# Recognizing an arginine-rich surface on ribosomal protein uL3c

A protein surface that mixes flexible, charged side chains with exposed backbone is well solvated, and a binder must compensate for the water it displaces there. Such a site was presented by the large ribosomal subunit protein uL3c (RPL3) of Bigelowiella natans, and the binder in this case was an antibody Fv. Both the structures and the interface scores behind each outcome came from a prediction model, and none was confirmed by experiment.

Target sequence: AAAARASSSALVALPGGRMIEVPHMTKDYRDVKVCSRQRKWEIREHMRDPIKMGLMGTKAGMTTYYDDEGIAHPVTVIALEAGNVVTQVKTKETDGYDAVQLAYKETRDRTIPWPERQHLRKHGNVKAMKHLKEFKIADVSEFTPGQQLKAEELFEVGDLVDVSGTSSGKGFQGSIRRWGMKRGPMSHGSKSHRQHGSIGCSATPSRVYKGLKMAGRMGNERKTVKKLPVMMVNDEEKYIVVRGSVPGKKGTIVELRPTKIVGKHC

Starting antibody: VH: QVQLVQSGAEVKKPGASVKVSCKASGYTFTDYYMHWVRQAPGQGLEWMGYINPTGGYEKYNEKFKGKATMTSDTSASTAYMELSSLRSDDTAVYYCARGDLWEGYFDYWGQGTTVTVSS VL: DIVMTQSPSTLSASVGDRVTITCKASQSIDSYVAWYQQKPGKAPKLLISDASSLQSGVPSRFSGSGSGTEFTLTISSLQPDDFATYFCQQYDESPYTFGQGTKLEIK

Predicted starting complex, target first:
């Protein structure tokens, strides 16, 4: 029998207010491969693996995980909200490349434009979903429109994943923050200090972007945090736990993909 | 003509399980979600969840999560609902109902299956 | 969850009467309301969808109205066949929920 371990848990709020218990120090993770100095052979072996399917999730929060040696590790809980349903399956013959489109996060039908509703109906009769994302993978033959993806079938504890998401937004800012521009002749303490063209209520940021060094977003860019070990997968309670932090704040939609490039460390 | 025909009444003891079937005819089974609705004796209607026959996507009312399991067999045009760990308060009439993808109202209903749980 | 509250719980009326059943939602649900009729021992029958759209084969004496949070089902001239229990249902968001029912009885 496995040795008994002291257990504790932390409550993490999922979107919609449902609370789950994520255990602390509850399991022996001897087979979890934590990044260390990499051997060239291991890296080259992984690079030969075909690209496998991923999932979408929602950043739910962070907590602490203690390994067998009592060392605390920050972990991120990623909720699996309603969705992860295959829609369009693209093949090299039909679309010029192999990909699986995934729908995530059920929403009310009225929030989806008619053309997108028809797309979902055509490709698996899928409920209205907030997010559609394409995953380019090596083999699409196992996936059919309408198929519900299960995290436990795709990921195991110890797998390395790349987590992509939109970084924490800072909103539209004046040129000073984004481009490092000086405040020069616009050093008055009014709203006009941030203006290159117009920042008044009639100007739109999108039109300003045609200028070279115009105001733009800081943050709000796609970022991928690579080589995060999967610590737990639970399809019944709808979450995945990865070691480390992921892009964005609580509530950010993230994409989990199997790591392709391991590099010189995990 | 659209028709939903459910399996017959069941009497079960507490702790048992039951599987109710709902055979659809008169339409393309995979074009519509199948919903399940329960009605306890003398009570109102409760939506239990649905299944998409295409691909098996399921959604449950949180109240019945862990109690009900919904499946379908597209080759037989039949939806199933299994209730586990039956208790006396699971005594009810269980209906299958057809729902459109975009509309969550139920235009066709099965005749209902009475499940009675008694010792 | 969106709570649908029907009133009255029981309504006594005579043939030929005009009756009105009210359903109130705990939040705005636009027009995503359906009404059902259920006779003893039978499955519910859809009468109205989209708050006011009468289903095929349903007598024109039935009508529905409302939007947002308050909705009504009206029977303009009650017939003997109309004595049944009536339910409203919202389908704006999951979980879909029903009102508690209104039993329409002969006076």
């Amino acid at each position: 029998a496995a040795a008994a371990r002291a257990s504790s848990s932390a409550l993490v709020a999922l979107p919609g207010g449902r609370m789950i218990e994520v255990p602390h120090m509850t399991k022996d993770y001897r087979d979890v491969k934590v990044c260390s100095r990499q051997r060239k052979w291991e890296i080259r072996e992984h690079m030969r693996d075909p690209i496998k399917m991923g999932l979408m999730g929602t950043k739910a929060g962070m907590t602490t995980y203690y390994d067998d040696e009592g060392i605390a590790h920050p972990v991120t809980v990623i909720a699996l909200e309603a969705g992860n349903v295959v829609t369009q399956v693209k093949t090299k013959e039909t679309d010029g490349y192999d990909a699986v489109q995934l729908a995530y996060k059920e929403t009310r039908d009225r929030t989806i434009p008619w053309p997108e509703r028809q797309h979902l109906r055509k490709h698996g009769n899928v409920k209205a979903m907030k997010h559609l994302k394409e995953f380019k993978i090596a083999d699409v033959s196992e996936f059919t429109p309408g198929q519900q993806l299960k995290a436990e079938e795709l990921f195991e504890v110890g797998d390395l994943v790349d987590v992509s998401g939109t970084s924490s937004g800072k909103g539209f800012q004046g040129s000073i923050r984004r481009w490092g521009m000086k405040r020069g002749p616009m050093s008055h303490g009014s709203k006009s200090h941030r203006q290159h063209g117009s920042i008044g209520c009639s100007a739109t940021p999108s039109r300003v972007y045609k200028g070279l060094k115009m105001a733009g977003r800081m943050g709000n860019e796609r970022k991928t945090v690579k080589k995060l070990p999967v610590m737990m997968v639970n399809d019944e309670e709808k979450y995945i736990v990865v070691r480390g932090s992921v892009p964005g704040k609580k509530g950010t939609i993230v994409e989990l993909r199997p790591t392709k490039i391991v590099g010189k460390h995990c | 003509q659209v028709q939903l025909v459910q399996s017959g009444a069941e009497v079960k003891k507490p702790g048992a399980s039951v599987k109710v079937s709902c055979k659809a005819s008169g339409y393309t089974f995979t074009d519509y979600y199948m919903h399940w609705v329960r009605q306890a004796p003398g009570q109102g209607l409760e939506w239990m969840g649905y299944i998409n026959p295409t691909g098996g996507y399921e959604k449950y009312n949180e109240k019945f999560k862990g109690k009900a399991t919904m499946t379908s067999d597209t080759s037989a045009s039949t939806a199933y609902m299994e209730l586990s760990s039956l208790r006396s308060d699971d005594t009810a009439v269980y209906y299958c109902a057809r729902g459109d993808l975009w509309e969550g109202y139920f235009d066709y209903w099965g005749q209902g299956t009475t499940v009675t749980v008694s010792s | 969850d969106i709570v649908m509250t029907q009133s009255p719980s029981t309504l006594s009326a005579s043939v030929g009467d005009r009756v009105t059943i009210t359903c109130k939602a705990s939040q705005s649900i636009d027009s995503y309301v359906a009404w059902y009729q259920q006779k003893p021992g039978k499955a519910p029958k859809l009468l109205i969808s989209d708050a006011s759209s009468l289903q095929s084969g349903v007598p024109s004496r039935f009508s529905g109205s409302g939007s947002g949070t308050e909705f009504t089902l009206t029977i303009s001239s009650l017939q003997p066949d109309d004595f049944a229990t009536y339910f409203c249902q919202q389908y704006d968001e999951s979980p879909y929920t029903f009102g508690q029912g209104t039993k329409l009885e002969i006076k």

Residues are numbered sequentially along each chain. Every trial was made from, and compared with, the best design up to that point, called the baseline.

## The light chain and target R110

Trial 1 introduced light-chain Y32→W, which ranked worse and was discarded. Either ring at this CDR-L1 position lay against target R110, but with tryptophan the arginine changed partners. It lost its salt bridges to light-chain D30 and D92, while gaining one to heavy-chain E103, a hydrogen bond to the backbone of heavy-chain W102 and contact with light-chain Y91. The larger ring may have disturbed a favorable arrangement of charges.

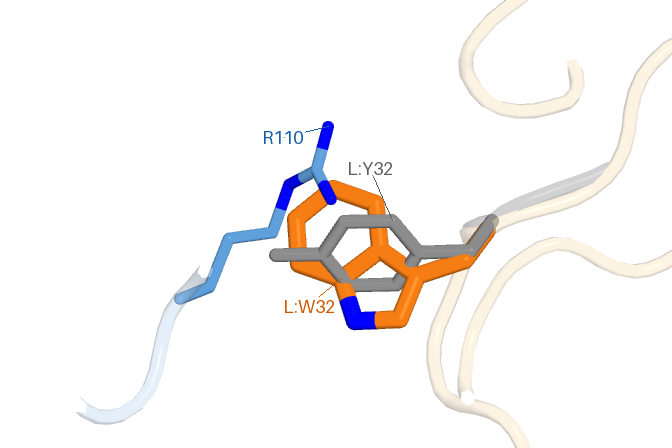
Light-chain Y32→W beside target R110, with the old side chain gray, the new one orange and the target blue. In every panel, a dashed line is a polar contact in that particular model; the discussion ignores those that don't recur across predictions.

## CDR-H3 and the helical arginines

In trial 2, heavy-chain W102→Y was predicted to be harmless, but brought no gain and was not kept. Like tryptophan, tyrosine rested against target D109, R117, R121 and A128, and it added a hydrogen bond to the backbone of target R117. That bond may have offset the smaller ring surface, although packing also shifted elsewhere.

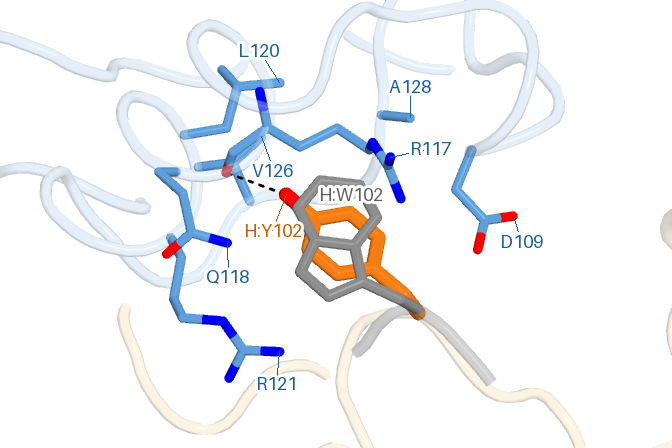
Heavy-chain W102→Y among target D109, R117, R121 and A128.

Heavy-chain D100→E, in trial 3, ranked better and became the baseline. Aspartate had formed a salt bridge with target R121, whereas glutamate only grazed target R121 and K127. The edit preserved the negative charge on a longer side chain, but the modelled contacts did not explain the gain.

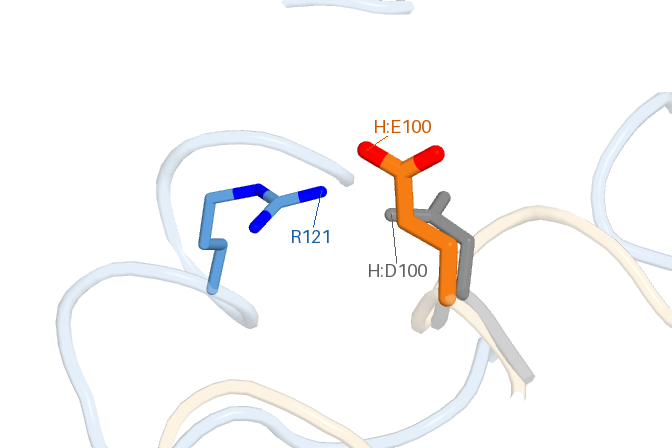
Heavy-chain D100→E near target R121.

Trial 4 combined heavy-chain E103→S + light-chain Q55→E, and the pair was probably inferior by the score. Heavy-chain residue 103 stayed at the margin of target D109, with serine also brushing target K127. Light-chain residue 55, in CDR-L2, had no consistent target partner in either form. Removing an acid near a basic surface may have cost some attraction, but the edits were not separated, and neither was kept.

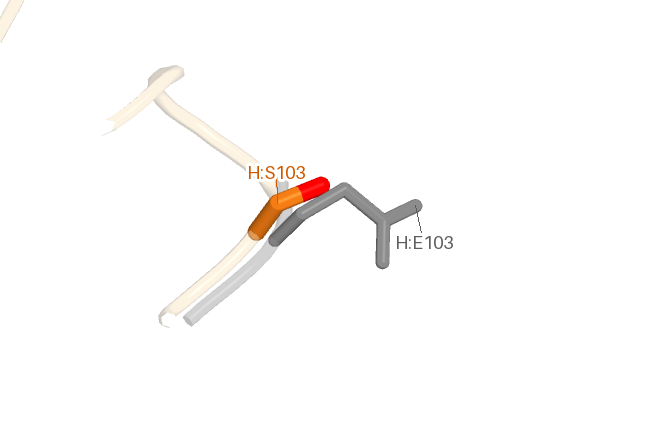
Heavy-chain E103→S, with no target residue near enough to be drawn.

Heavy-chain W102→Y + E103→S, in trial 5, probably ranked lower, leaving the baseline unchanged. Tyrosine retained the contacts with target D109, R117 and R121, reached target K127 and A128, and hydrogen-bonded to the target backbone at R117 and V126. Serine, like the glutamate before it, hardly met target D109. As the edit shared with trial 4, it was the likelier liability.

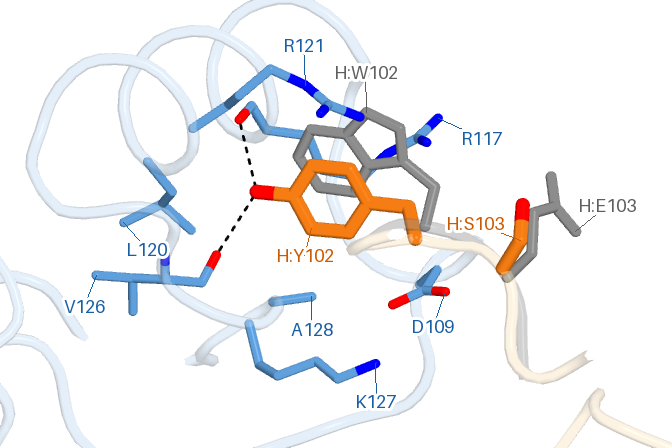
Heavy-chain W102→Y + E103→S with target D109, R117, R121, V126 and K127.

## CDR-H2, CDR-L3 and the neighboring loops

Trial 6 paired heavy-chain N52→L + light-chain D92→E, which ranked far worse and was rejected. The CDR-H2 asparagine had hydrogen-bonded to the backbone of target G124 and N125, and the CDR-L3 aspartate had formed salt bridges with target R108 and R110. The edited antibody could not be placed reliably on the target. Leucine's side chain cannot form hydrogen bonds, and glutamate holds its charge farther out, so either edit could have been responsible.

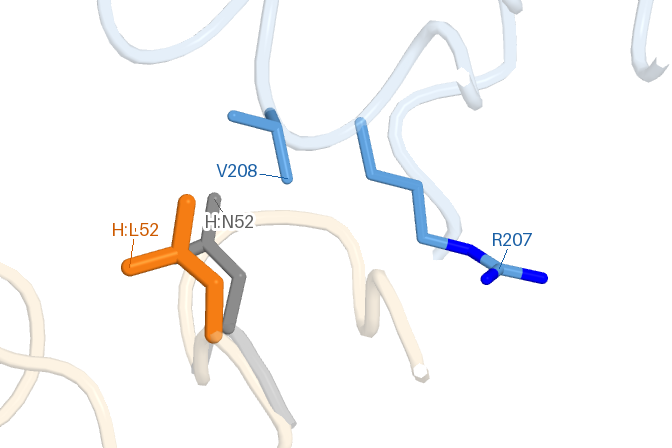
Heavy-chain N52→L near target R207 and V208, with the old binder superimposed on the new pose.

In trial 7, heavy-chain W102→Y + light-chain S94→T ranked slightly higher, and both edits entered the baseline. Tyrosine again added contact with target K127 and A128 and hydrogen bonds to the target backbone at R117 and V126. Threonine just reached target E106, where serine had lacked a consistent contact, while light-chain E93 lost a salt bridge to target R108. The small net gain could not be assigned to either edit alone.

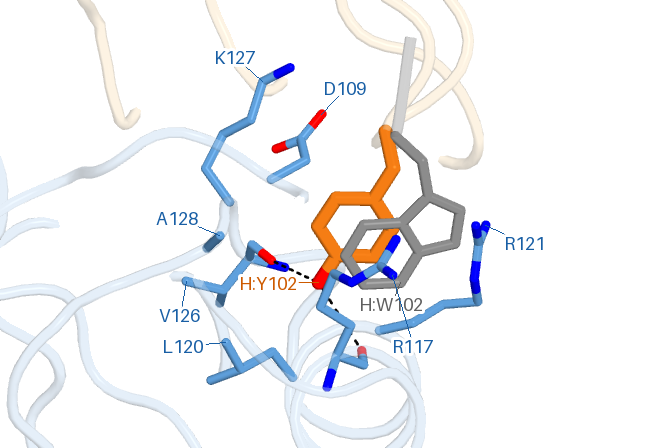
Heavy-chain W102→Y surrounded by target D109, R117, R121, V126, K127 and A128.

Trial 8 introduced heavy-chain G55→S + G56→S + Y57→L + light-chain Y32→Q + D92→Q, a set predicted to destabilize the complex greatly. In the baseline, heavy-chain G55 had shared a backbone hydrogen bond with target Q148, and heavy-chain G56 had skirted target G146 and Q148. Heavy-chain Y57 had covered target V85, E106 and M129 while hydrogen-bonding to that glutamate. Light-chain Y32 and D92 had held target R110, the aspartate also pairing with target R108. No dependable pose emerged for the variant, and it was dropped. Lost rings, lost charge and reduced backbone freedom were all plausible causes.

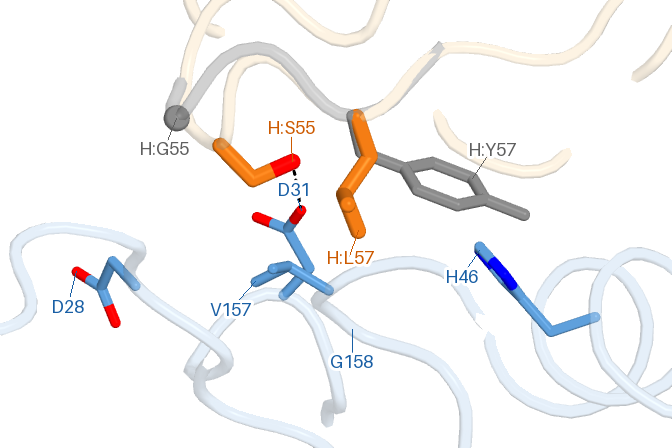
Heavy-chain Y57→L + G55→S with target D28, D31, H46, V157 and G158, the old binder overlaid on the new pose.

Heavy-chain Y102→W + E103→S + light-chain T94→S, in trial 9, was inferior by the score and was set aside. Tryptophan still met target D109, R117 and R121, but lacked tyrosine's hydrogen bonds and its contact with target K127 and A128. The light-chain serine gave up a faint contact with target E106, and the heavy-chain serine remained marginal. The result was consistent with undoing trial 7 while adding an already suspect edit.

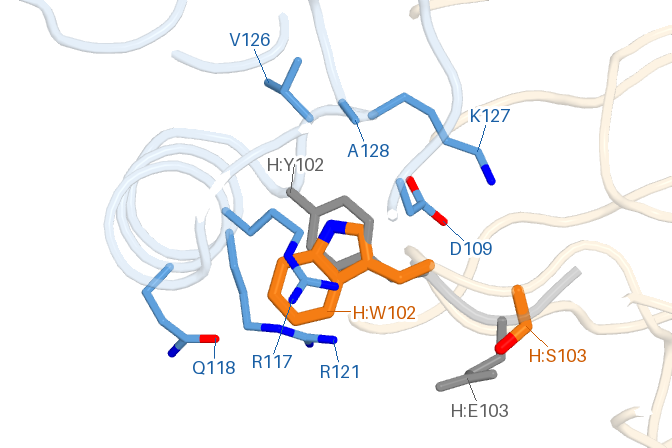
Heavy-chain Y102→W + E103→S beside target D109, R117, R121, K127 and A128.

## The heavy-chain flank and the rim of the site

Trial 10 brought together heavy-chain K59→R + K65→R + E103→S + light-chain S28→D + T94→S. It ranked better, and the whole set was carried forward. Heavy-chain R59 kept lysine's salt bridge with target E106 and additionally touched target A82. In the framework, heavy-chain K65 had only skimmed target E236 and K238. Its replacement formed a salt bridge with target E237, hydrogen-bonded to the backbone of target E236 and lay against target R18 despite their like charges.

The other edits made little contact. Heavy-chain residue 103 stayed at the fringe of target D109, as light-chain residue 28 did at target R110, and light-chain residue 94 lost its glancing contact with target E106. Heavy-chain R65, whose broad guanidinium group can serve several partners, offered the most visible explanation, although no variant isolated it.

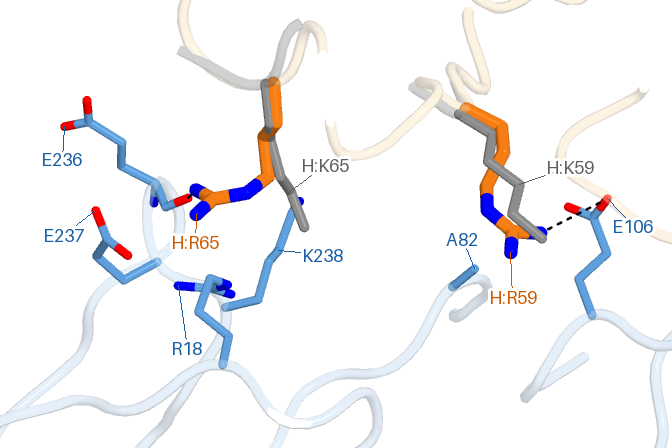
Heavy-chain K65→R + K59→R with target R18, A82, E106, E236 and E237.

In trial 11, heavy-chain R59→Y + light-chain D92→W was predicted to be very harmful, and the baseline stood. Bulky neutral rings replaced the arginine paired with target E106 and the aspartate paired with target R108 and R110. The resulting pose was too uncertain to interpret. Every trial that altered light-chain D92 had now ranked far lower, suggesting an important role for it, though other edits had always accompanied the change.

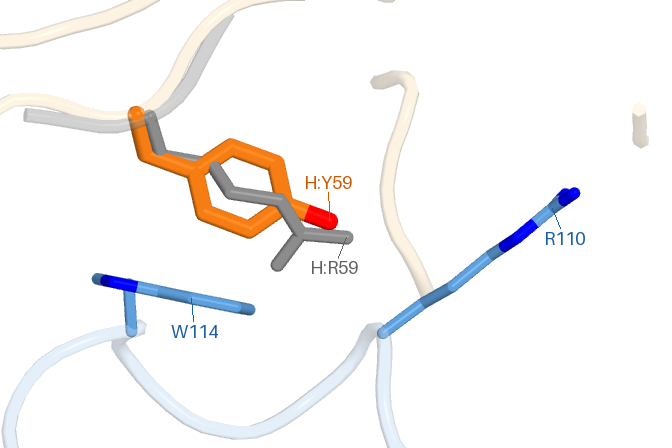
Heavy-chain R59→Y near target R110 and W114, with the old binder aligned to the new pose.

Trial 12, heavy-chain R59→K + G104→S, ranked about level with the baseline and was not adopted. Lysine preserved the contact with target A82 and the salt bridge with target E106. In CDR-H3, serine hydrogen-bonded to target K127 where glycine had no regular partner. Such a bond may do little more than replace one to water.

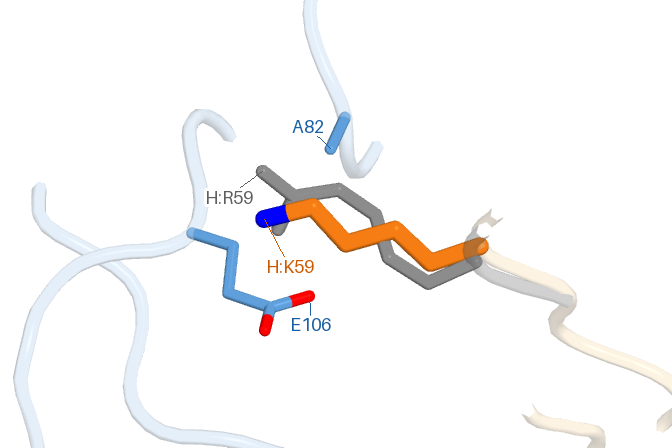
Heavy-chain R59→K beside target A82 and E106.

Heavy-chain E58→Y, in trial 13, left the ranking essentially unchanged and was not retained. The CDR-H2 glutamate had scarcely touched target Q148. Tyrosine gained a hydrogen bond to target K238, but heavy-chain R65 lost its salt bridge with target E237, and the effects may have cancelled.

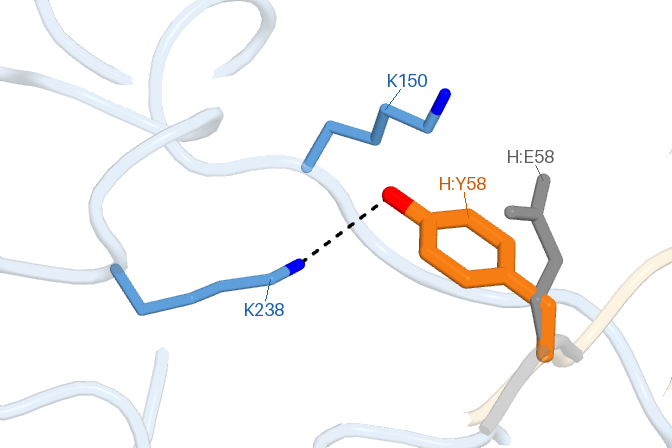
Heavy-chain E58→Y with target K150 and K238.

In trial 14, heavy-chain D31→E + R59→K was predicted to be harmless but no improvement, so the baseline remained. The CDR-H1 residue hydrogen-bonded to target N125 through its own backbone before and after, which probably explained its tolerance of a longer side chain. Lysine again reproduced arginine's contacts with target A82 and E106.

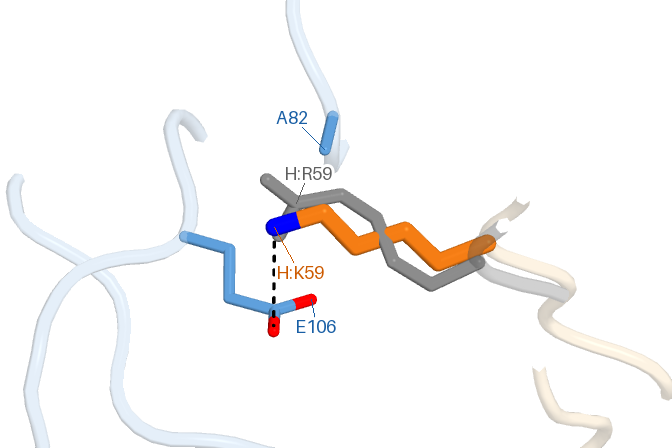
Heavy-chain R59→K shown with target A82 and E106.

## The interface as a whole

The best design was that of trial 10, which ranked far higher than the start and had a confidently predicted interface. It carried heavy-chain K59→R + K65→R + D100→E + W102→Y + E103→S + light-chain S28→D. In its model, heavy-chain E100 did form a salt bridge with target R121, and heavy-chain E62 paired with target R18, perhaps easing the repulsion from heavy-chain R65.

Final antibody: VH: QVQLVQSGAEVKKPGASVKVSCKASGYTFTDYYMHWVRQAPGQGLEWMGYINPTGGYERYNEKFRGKATMTSDTSASTAYMELSSLRSDDTAVYYCARGELYSGYFDYWGQGTTVTVSS VL: DIVMTQSPSTLSASVGDRVTITCKASQDIDSYVAWYQQKPGKAPKLLISDASSLQSGVPSRFSGSGSGTEFTLTISSLQPDDFATYFCQQYDESPYTFGQGTKLEIK

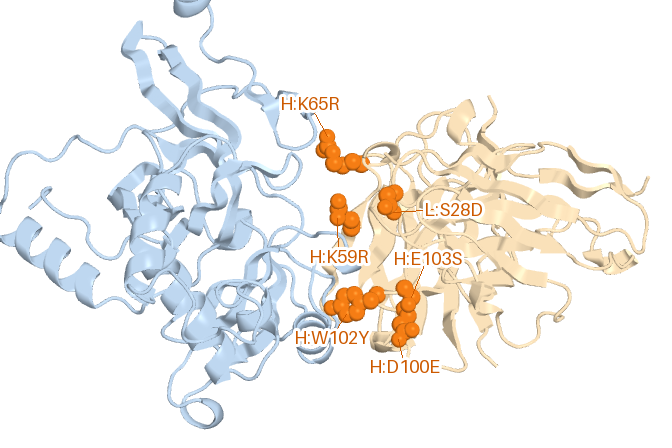
The whole final complex, with the target pale blue, the binder pale orange and side chains that differ from the start as orange spheres.

The predictions favored a binder that matched charges locally. Acids at light-chain 30 and 92 and heavy-chain 100 faced the target's R108, R110 and R121. Target E106 was suited by either lysine or arginine at heavy-chain 59, alongside heavy-chain Y50 and Y57, and the patch at target E236 and E237 appeared to favor arginine at heavy-chain 65. Exposed target backbone was met by heavy-chain Y33 and N52, while heavy-chain L101 supplied nonpolar packing. Heavy-chain 102 accepted either aromatic residue tried, with at most a slight preference for tyrosine.

The predictions disfavored tryptophan in place of light-chain Y32 and, most strongly, combinations that replaced light-chain D92 while stripping hydrogen-bonding or charged groups from CDR-H2. They favored keeping those polar pairings intact and seeking gains through conservative edits around them.